Biochemist: The target is a bacterial cupin domain protein: MRGFIQDIEELTVKNENFRQVLYTAKNCQLVLMALKPKEEIGAEVHTLDQFFRVEEGTGEAVLDGVRTPIRAGFAVVVPAGANHNIINTGKDPMKLYTLYSPPNHRDGVVHHTRAEAEADNEHFDGKTSELQLTNKDNGLQKS

The starting antibody Fv is: VH: QVQLVQSGAEVKKPGASVKVSCKAFGYTFEGYDFHWVRQAPGQGLEWVGWISGANGRTNYAQKFQGRVTMTRDTSISTAYMELSRLRSDDTAVYYCARSPPSELKLDIWGQGTMVTVSS VL: DIQMTQSPSSVSASVGDRVTIACRASESIYRLLNWYQQRPGKAPQLLIYAADKLQSGVPSRFSGSGSGTDFTLTINSLQPEDFATYYCQQGKNLRLTFGGGTKLEIK

Modelled complex:
């Protein structure tokens, strides 16, 4: 397998999509995000762990009701079970990348806007970026 | 089609244990969490707990702490719930259901397994 | 744990009627509220997630609304297959809880 070896800062700063899946492994998934001014991911909780890195912009991270200012260079680790949100409070786009553990989205997903992301009922379907032959792949059923 | 298929009905005596299986078809098991929800006859839905398909992490309802164990076997895409020290009020249909890890919504349900606890 | 209270516990209605079902959370759950339909003898099925989003394959006569603590499921123009029990469920924390259910019966 080749894995993913790229300039993540450059990719993150150049990204203009609300969500773009870059690489999906068995146990983690690398995703780019961009938030327009006043946009937010939205308050949520999940059963997975998630790491964020802010490469550009300013805003707030909310963890279990506690607000913390964040800016370029900040990391946010959201443990499973924590209520969380990321909010762009600045006047410029906020550029982040995130790691889900385990994977959360279908490999190769691109959502240009938040509205597109909210309308898409997609989820991780077990297909990694570098396809592996396993007995689990043979368990898929066709309609 | 994506589906969850559960093991068959069980009749148990008080004090025994039961282990219910839930086999996933049509998707990769590791991408989801598996919840167990029970329904006593004529009653509403009661959440028992969940297990991660990916890493086996669990969370149980307080009522079941110490009596429930959830496991999974990724090689056969199967989740299990074992409930010990059964009482007559554990008589219920036990459902498994899956949820994406980023959303706590139960989007696919198994057919249910009736567990009857009687002397 | 977050308490979920549904009302009414039962309602009688005719085909073609509009029905609303209420769900109240003991604390704010933002928009993290799901609705399920359970037909007699069947497993529950997801209808609505994130308060107002329809699950794939759910007819447009179903709609959800609300945020914070108060939520509503609306069924426009009831059909014979809609006579079932409906449950709300909070998704704010990992310890899920359900409302007590609302049984919708045909008049």
């Amino acid at each position: 397998m080749r894995g993913f070896i790229q300039d993540i800062e450059e990719l993150t700063v150049k990204n203009e999509n609300f969500r773009q899946v870059l690489y999906t492994a068995k146990n983690c998934q690398l995703v780019l995000m961009a938030l327009k001014p006043k946009e937010e991911i939205g308050a949520e909780v999940h059963t997975l762990d998630q790491f964020f890195r802010v490469e550009e912009g300013t805003g707030e991270a909310v963890l279990d009701g506690v607000r913390t200012p964040i800016r370029a260079g900040f990391a946010v680790v959201v443990p499973a079970g924590a209520n969380h949100n990321i909010i762009n409070t600045g006047k410029d786009p906020m550029k982040l990348y995130t790691l889900y553990s385990p994977p959360n989205h279908r490999d190769g997903v691109v959502h240009h806007t938040r509205a597109e992301a909210e309308a898409d009922n997609e989820h991780f379907d077990g297909k990694t970026s570098e396809l592996q032959l396993t007995n689990k792949d043979n368990g898929l059923q066709k309609s | 089609q994506v589906q969850l298929v559960q093991s068959g009905a069980e009749v148990k005596k008080p004090g025994a244990s039961v282990k219910v299986s839930c086999k996933a078809f049509g998707y990769t098991f590791e991408g989801y969490d598996f919840h167990w929800v029970r329904q006593a006859p004529g009653q509403g839905l009661e959440w028992v707990g969940w297990i991660s398909g990916a890493n086996g992490r669990t969370n149980y309802a307080q009522k079941f702490q110490g009596r429930v164990t959830m496991t999974r076997d990724t090689s056969i895409s199967t989740a299990y719930m074992e409930l010990s020290r059964l009482r007559s009020d554990d008589t219920a249909v036990y459902y498994c259901a899956r949820s994406p890890p980023s959303e706590l919504k139960l989007d696919i349900w198994g057919q249910g397994t009736m567990v009857t606890v009687s002397s | 744990d977050i308490q979920m209270t549904q009302s009414p516990s039962s309602v009688s209605a005719s085909v073609g009627d509009r029905v609303t079902i209420a769900c109240r959370a003991s604390e704010s759950i933002y928009r993290l509220l799901n609705w399920y339909q359970q037909r007699p003898g069947k497993a529950p099925q997801l209808l609505i997630y994130a308060a107002d989003k329809l699950q794939s394959g759910v007819p447009s006569r179903f709609s959800g609304s609300g945020s914070g603590t108060d939520f509503t499921l609306t069924i426009n123009s009831l059909q014979p297959e809609d006579f079932a029990t409906y449950y709300c469920q909070q998704g704010k924390n990992l310890r899920l809880t359900f409302g007590g259910g609302t049984k919708l019966e045909i008049k």

Structural biologist: Every structure and outcome here is a computed prediction, not a laboratory measurement.

Biochemist: Numbering sequentially along each chain, what does light-chain Lys53 to Asn do?

Structural biologist: It is disfavored by the calculation. Neither the start nor this variant has a reliable placement on the target, so contacts cannot explain why. CDR-L2 keeps its lysine.

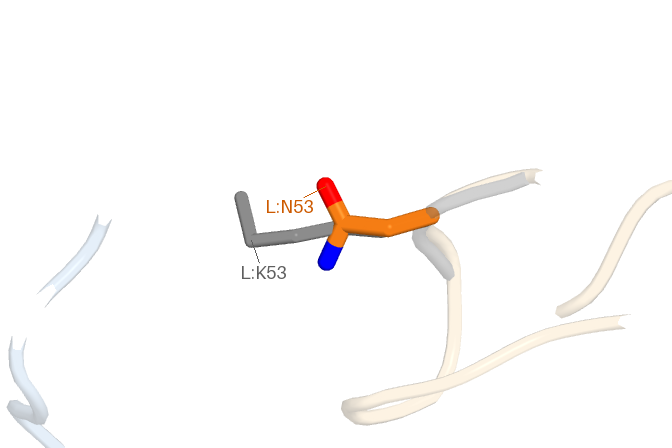
Light-chain Lys53 to Asn, with the old binder laid onto the new pose, the old side chain gray and the new orange; target residues, blue in close-ups, are too distant to appear. In every panel, a dashed line is a polar contact in that particular model; the description keeps to bonds found in a majority of the models.

Biochemist: What about heavy-chain Thr28 to Asn and Leu104 to Phe, with light-chain Lys53 to Arg?

Structural biologist: The calculation disfavors that too. The mutations span CDR-H1, CDR-H3 and CDR-L2, and the pose stays uncertain, so none can be singled out. The start remains the running best.

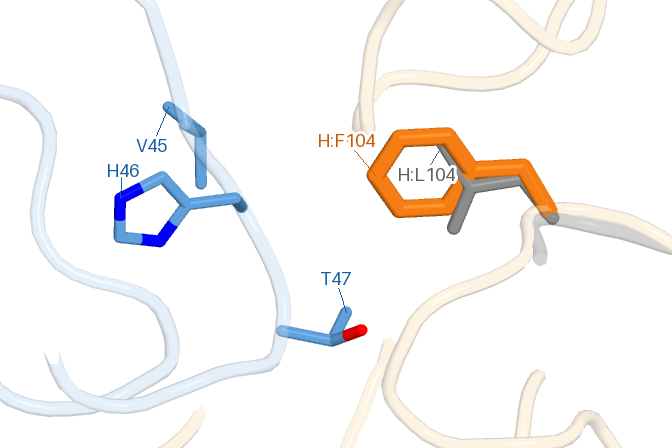
Heavy-chain Leu104 to Phe near target Val45, His46 and Thr47, with the old binder laid onto the new pose.

Biochemist: And heavy-chain Ala54 to Tyr?

Structural biologist: It is favored and becomes the running best. The antibody now adopts a credible pose, in which this CDR-H2 tyrosine hydrogen-bonds to target Asn27 and rests against both that residue and target Pro102. A ring tipped with a hydroxyl plausibly supplies reach and polar chemistry that alanine's methyl group lacks.

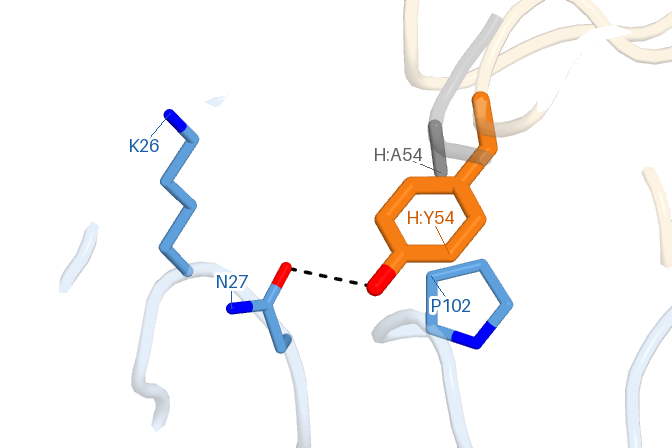
Heavy-chain Ala54 to Tyr, with target Lys26, Asn27 and Pro102.

Biochemist: How does heavy-chain Ser102 to Tyr fare?

Structural biologist: It is strongly disfavored. The serine, in CDR-H3, hydrogen-bonds to target Asn104, whereas the tyrosine variant has no dependable pose. I infer that this spot accommodates a small polar group but not a bulky ring.

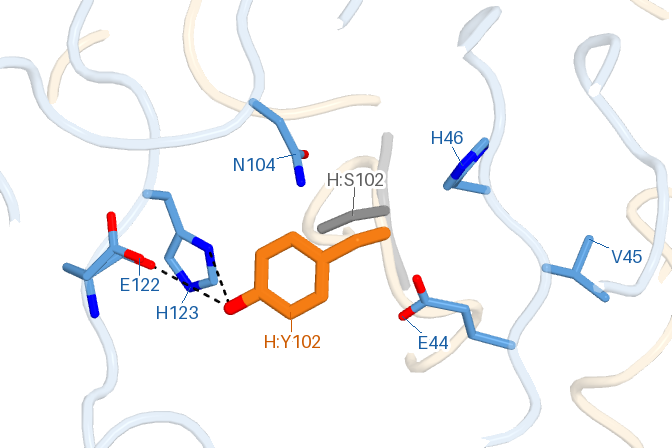
Heavy-chain Ser102 to Tyr, with target residues including His46, Asn104 and His123.

Biochemist: In the same loop, what about heavy-chain Pro100 to Leu?

Structural biologist: The calculation disfavors it. Proline lies against target His123, and with leucine the placement becomes uncertain. Leucine may be too large, or may leave the loop less constrained.

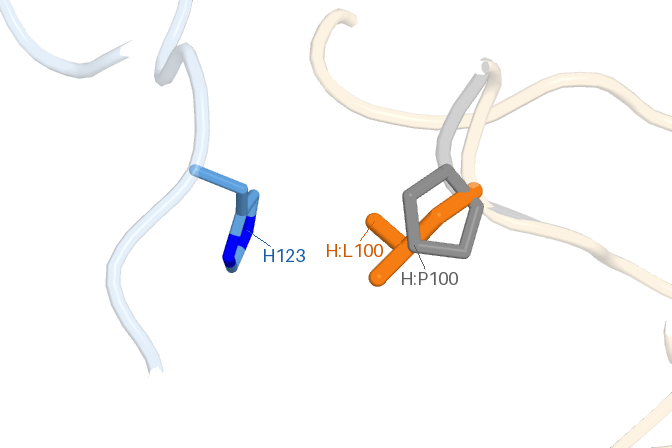
Heavy-chain Pro100 to Leu beside target His123.

Biochemist: Suppose heavy-chain Tyr54 to Thr and Ser102 to Phe come with light-chain Gly91 to Leu.

Structural biologist: That variant is heavily disfavored and has no trustworthy pose. It removes the side chains that bond to target Asn27 and Asn104, and adds bulk where the CDR-L3 glycine just grazes target Val45. Any of these could contribute, though the result echoes the earlier ring at heavy-chain position 102.

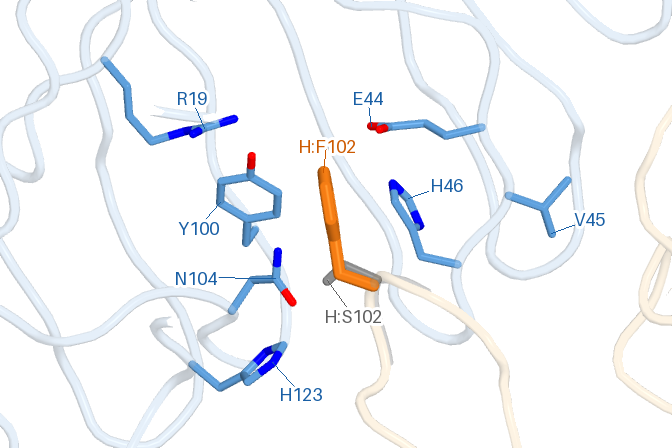
Heavy-chain Ser102 to Phe, with target residues including His46, Tyr100, Asn104 and His123.

Biochemist: What happens with light-chain Lys53 to Leu?

Structural biologist: The calculation strongly disfavors it. In the running best, lysine lies along target Glu118; with leucine, no clear pose emerges. Both leucine and asparagine remove the positive charge, which suggests that charge matters beside this glutamate.

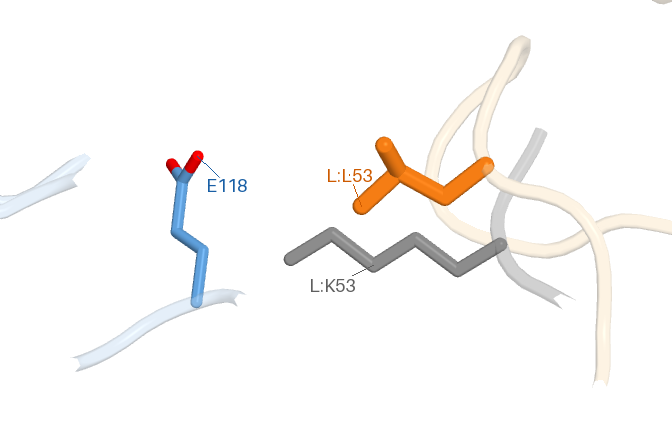
Light-chain Lys53 to Leu beside target Glu118.

Biochemist: How about heavy-chain Tyr32 to His and Pro100 to Ala, plus light-chain Lys92 to Asn?

Structural biologist: The combination is favored, and all three enter the running best. In CDR-L3, asparagine hydrogen-bonds to target Asn83, which lysine only leans against. Amides pair well because each can donate and accept. The CDR-H1 histidine skims target His123 and Phe124 just as tyrosine does, and alanine keeps proline's contact with His123. The new bond is a tempting explanation, but this variant does not isolate it.

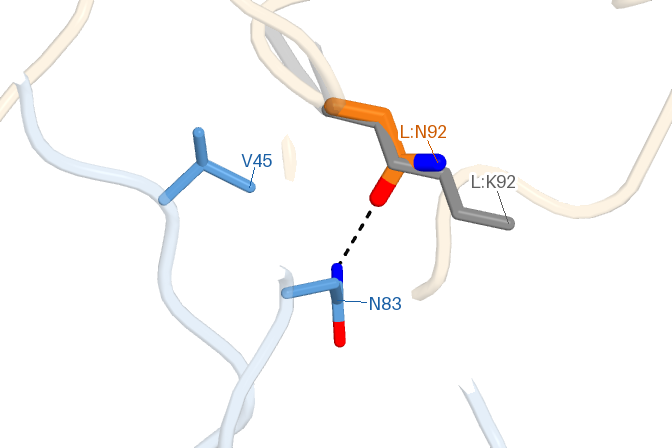
Light-chain Lys92 to Asn, with target Val45 and Asn83.

Biochemist: And heavy-chain Gly31 to Val?

Structural biologist: It is strongly favored by the calculation and is carried forward. Glycine in CDR-H1 hardly reaches target Phe124, while valine sits against it. Covering an aromatic residue with a branched, nonpolar side chain probably explains the gain. It comes even though heavy-chain Tyr54 loses its packing against target Asn27, and light-chain Leu94 its packing against target Thr47.

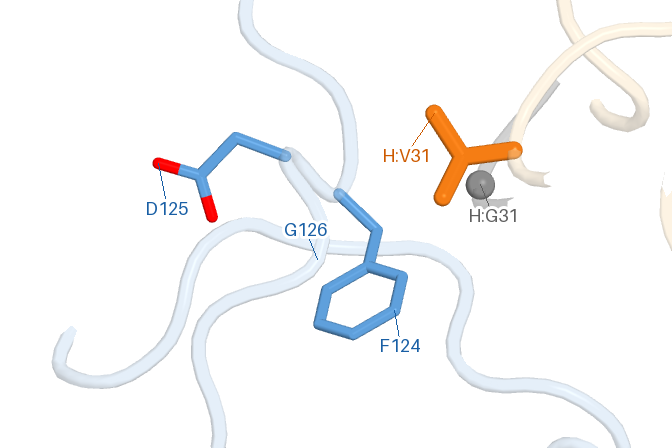
Heavy-chain Gly31 to Val, with target Phe124, Asp125 and Gly126.

Biochemist: What does light-chain Asn92 to Ser do?

Structural biologist: It comes out about even, so asparagine stays. Serine also hydrogen-bonds to target Asn83 and adds a bond through its backbone, without evident benefit. Either small polar residue seems to serve.

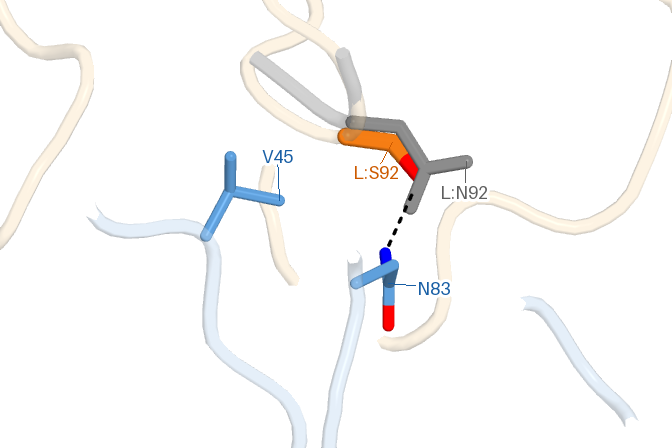
Light-chain Asn92 to Ser, with target Val45 and Asn83.

Biochemist: What about heavy-chain Asp33 to His?

Structural biologist: That is strongly disfavored. Both residues, in CDR-H1, hydrogen-bond to target Thr47 and nestle against it, so the local contacts do not explain the drop. Elsewhere, heavy-chain Leu104 loses its packing against target Val45, while light-chain Leu94 regains target Thr47. The larger ring may shift how the loops sit.

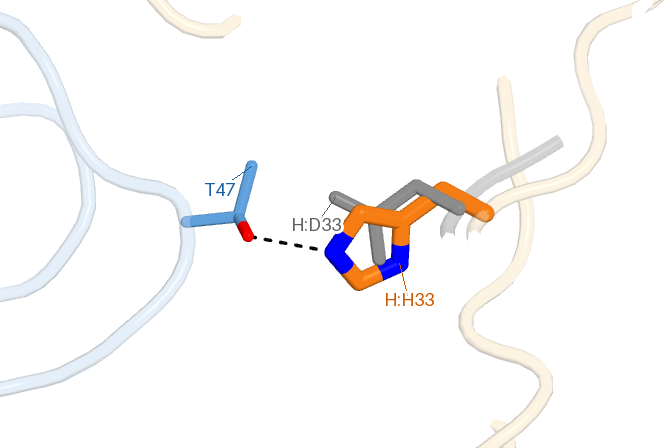
Heavy-chain Asp33 to His beside target Thr47.

Biochemist: And heavy-chain Ala100 to Pro, restoring the starting residue?

Structural biologist: The calculation favors it, and proline rejoins the running best. Both residues lie against target His123, so the difference may come from proline's ring restraining CDR-H3 or fitting more snugly. This also suggests that the earlier triple mutation is favored despite its alanine.

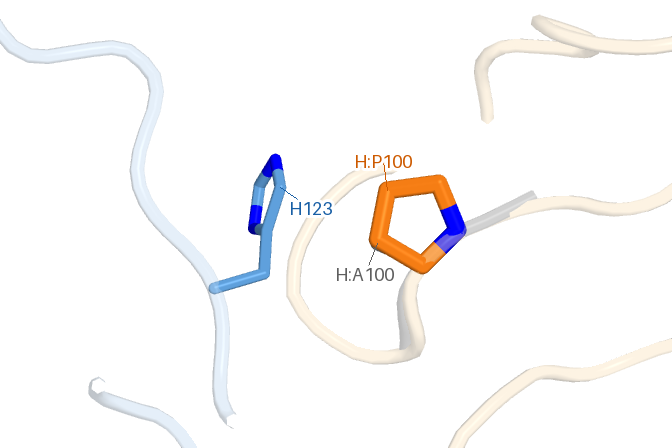
Heavy-chain Ala100 to Pro beside target His123.

Biochemist: How do heavy-chain Asp33 to Ser and Tyr54 to Asn fare with light-chain Leu32 to Asp?

Structural biologist: They are disfavored by a wide margin, and the pose becomes unreliable. The variant replaces the aspartate that engages target Thr47 and the tyrosine that spans target Asn27 and Pro102. It also puts a charge where the CDR-L1 leucine brushes target Ala43, Val45 and Asn83, a partly nonpolar patch. Their separate costs are unknown.

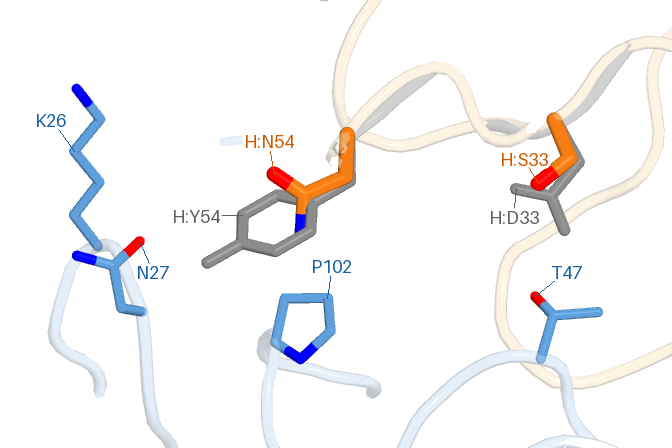
Heavy-chain Tyr54 to Asn and Asp33 to Ser, laid onto the earlier design's pose, with target Lys26, Asn27, Thr47 and Pro102.

Biochemist: What comes of light-chain Leu94 to Thr?

Structural biologist: The calculation is essentially indifferent, and leucine is retained. This CDR-L3 leucine rests on target Gly81, whereas threonine makes only glancing contact with target Val45, Thr47 and Gly81. Hydrogen bonds from the heavy-chain Pro101 backbone to target Thr47 and from heavy-chain Ser102 to target His123 also drop out. The contacts do not explain why this costs so little.

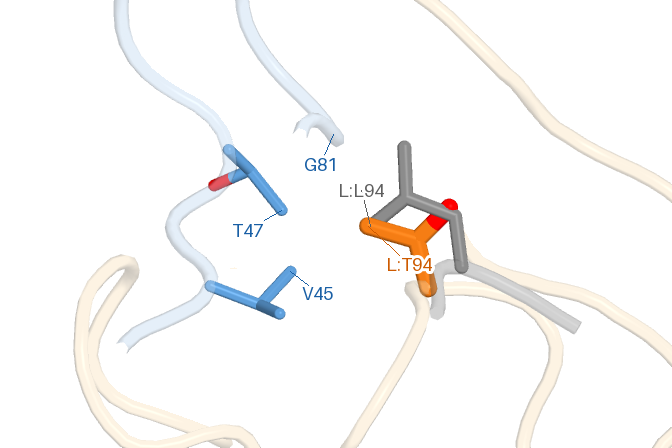
Light-chain Leu94 to Thr, with target Val45, Thr47 and Gly81.

Biochemist: And light-chain Tyr30 to Arg?

Structural biologist: It is strongly disfavored. The CDR-L1 tyrosine covers target Ala43 and Asn83, but arginine keeps only Ala43. A new backbone hydrogen bond from light-chain Asn92 to target Asn83 does not compensate. A flat ring probably suits this uncharged pair better than a flexible, charged chain.

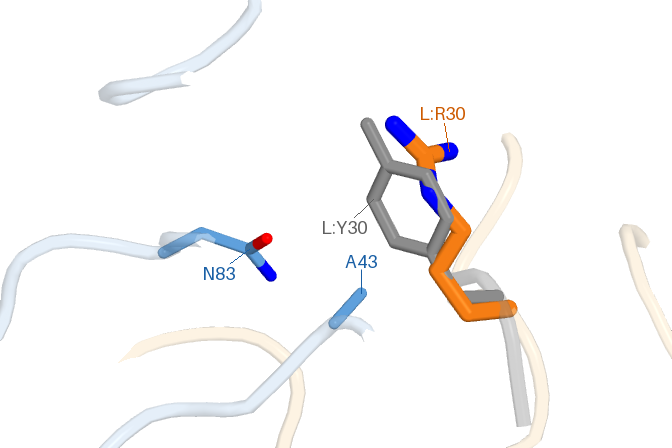
Light-chain Tyr30 to Arg, with target Ala43 and Asn83.

Biochemist: What about heavy-chain Phe34 to Tyr and Glu103 to Arg, with light-chain Asn92 to Ser?

Structural biologist: The calculation heavily disfavors them, so the running best stands. The CDR-H3 glutamate hydrogen-bonds to target His123, while arginine merely grazes target Val45, Ala117, Asp120 and Asn121. Heavy-chain position 34 has no consistent target contact either way, and the new serine bonds to target Asn83 through its backbone.

Elsewhere, heavy-chain Ser102 loses its bond to target His123, and light-chain Lys53 its bond to the target Glu118 backbone. Added packing, of heavy-chain His32 against target His123 and light-chain Leu32 against target Ala43 and Glu44, does not make up the loss. The charge reversal is my main suspect, since the serine alone changes little, but a structural effect at position 34 remains possible.

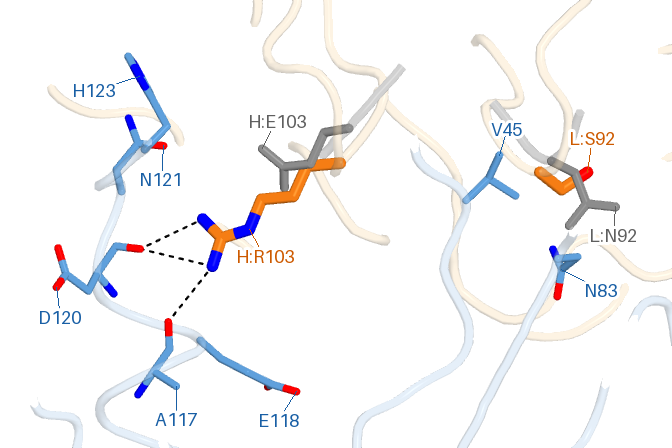
Heavy-chain Glu103 to Arg and light-chain Asn92 to Ser, with target residues including Val45, Asn83, Asn121 and His123.

Biochemist: Which design is best overall?

Structural biologist: The one carrying heavy-chain Gly31 to Val, Tyr32 to His and Ala54 to Tyr, with light-chain Lys92 to Asn. It is strongly favored over the start, and its interface is confidently predicted. Its sequence is: VH: QVQLVQSGAEVKKPGASVKVSCKAFGYTFEVHDFHWVRQAPGQGLEWVGWISGYNGRTNYAQKFQGRVTMTRDTSISTAYMELSRLRSDDTAVYYCARSPPSELKLDIWGQGTMVTVSS VL: DIQMTQSPSSVSASVGDRVTIACRASESIYRLLNWYQQRPGKAPQLLIYAADKLQSGVPSRFSGSGSGTDFTLTINSLQPEDFATYYCQQGNNLRLTFGGGTKLEIK

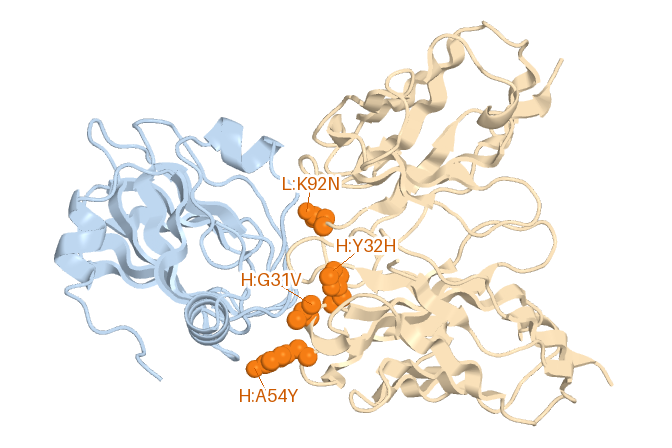
The whole final complex, with the target pale blue, the binder pale orange and side chains that differ from the start as orange spheres.

Biochemist: So what does this target want from a binder?

Structural biologist: On this site, made mostly of loops, the predictions favor a compact nonpolar side chain at heavy-chain position 31 against target Phe124. They favor tyrosines at heavy-chain position 54, across target Asn27 and Pro102, and at light-chain position 30, across target Ala43 and Asn83. They also prefer a positive light-chain Lys53, which forms a salt bridge with target Glu118, and a short heavy-chain Asp33 at target Thr47.

In the heavy-chain CDR-H3, the favored arrangement has a rigid Pro100, a small polar Ser102 and an acidic Glu103 around target His123, with the serine also reaching target Asn104. Heavy-chain Pro101, Leu104 and Lys105 meet target Thr47, Val45 and Asn121 respectively, though no variant isolates their roles. There is some latitude in the light chain, for asparagine or serine at 92 and leucine or threonine at 94.

The predictions argue against leucine at heavy-chain 100, aromatic rings at heavy-chain 102, histidine at heavy-chain 33, an uncharged residue at light-chain 53, arginine at light-chain 30 and, less certainly, a reversed charge at heavy-chain 103.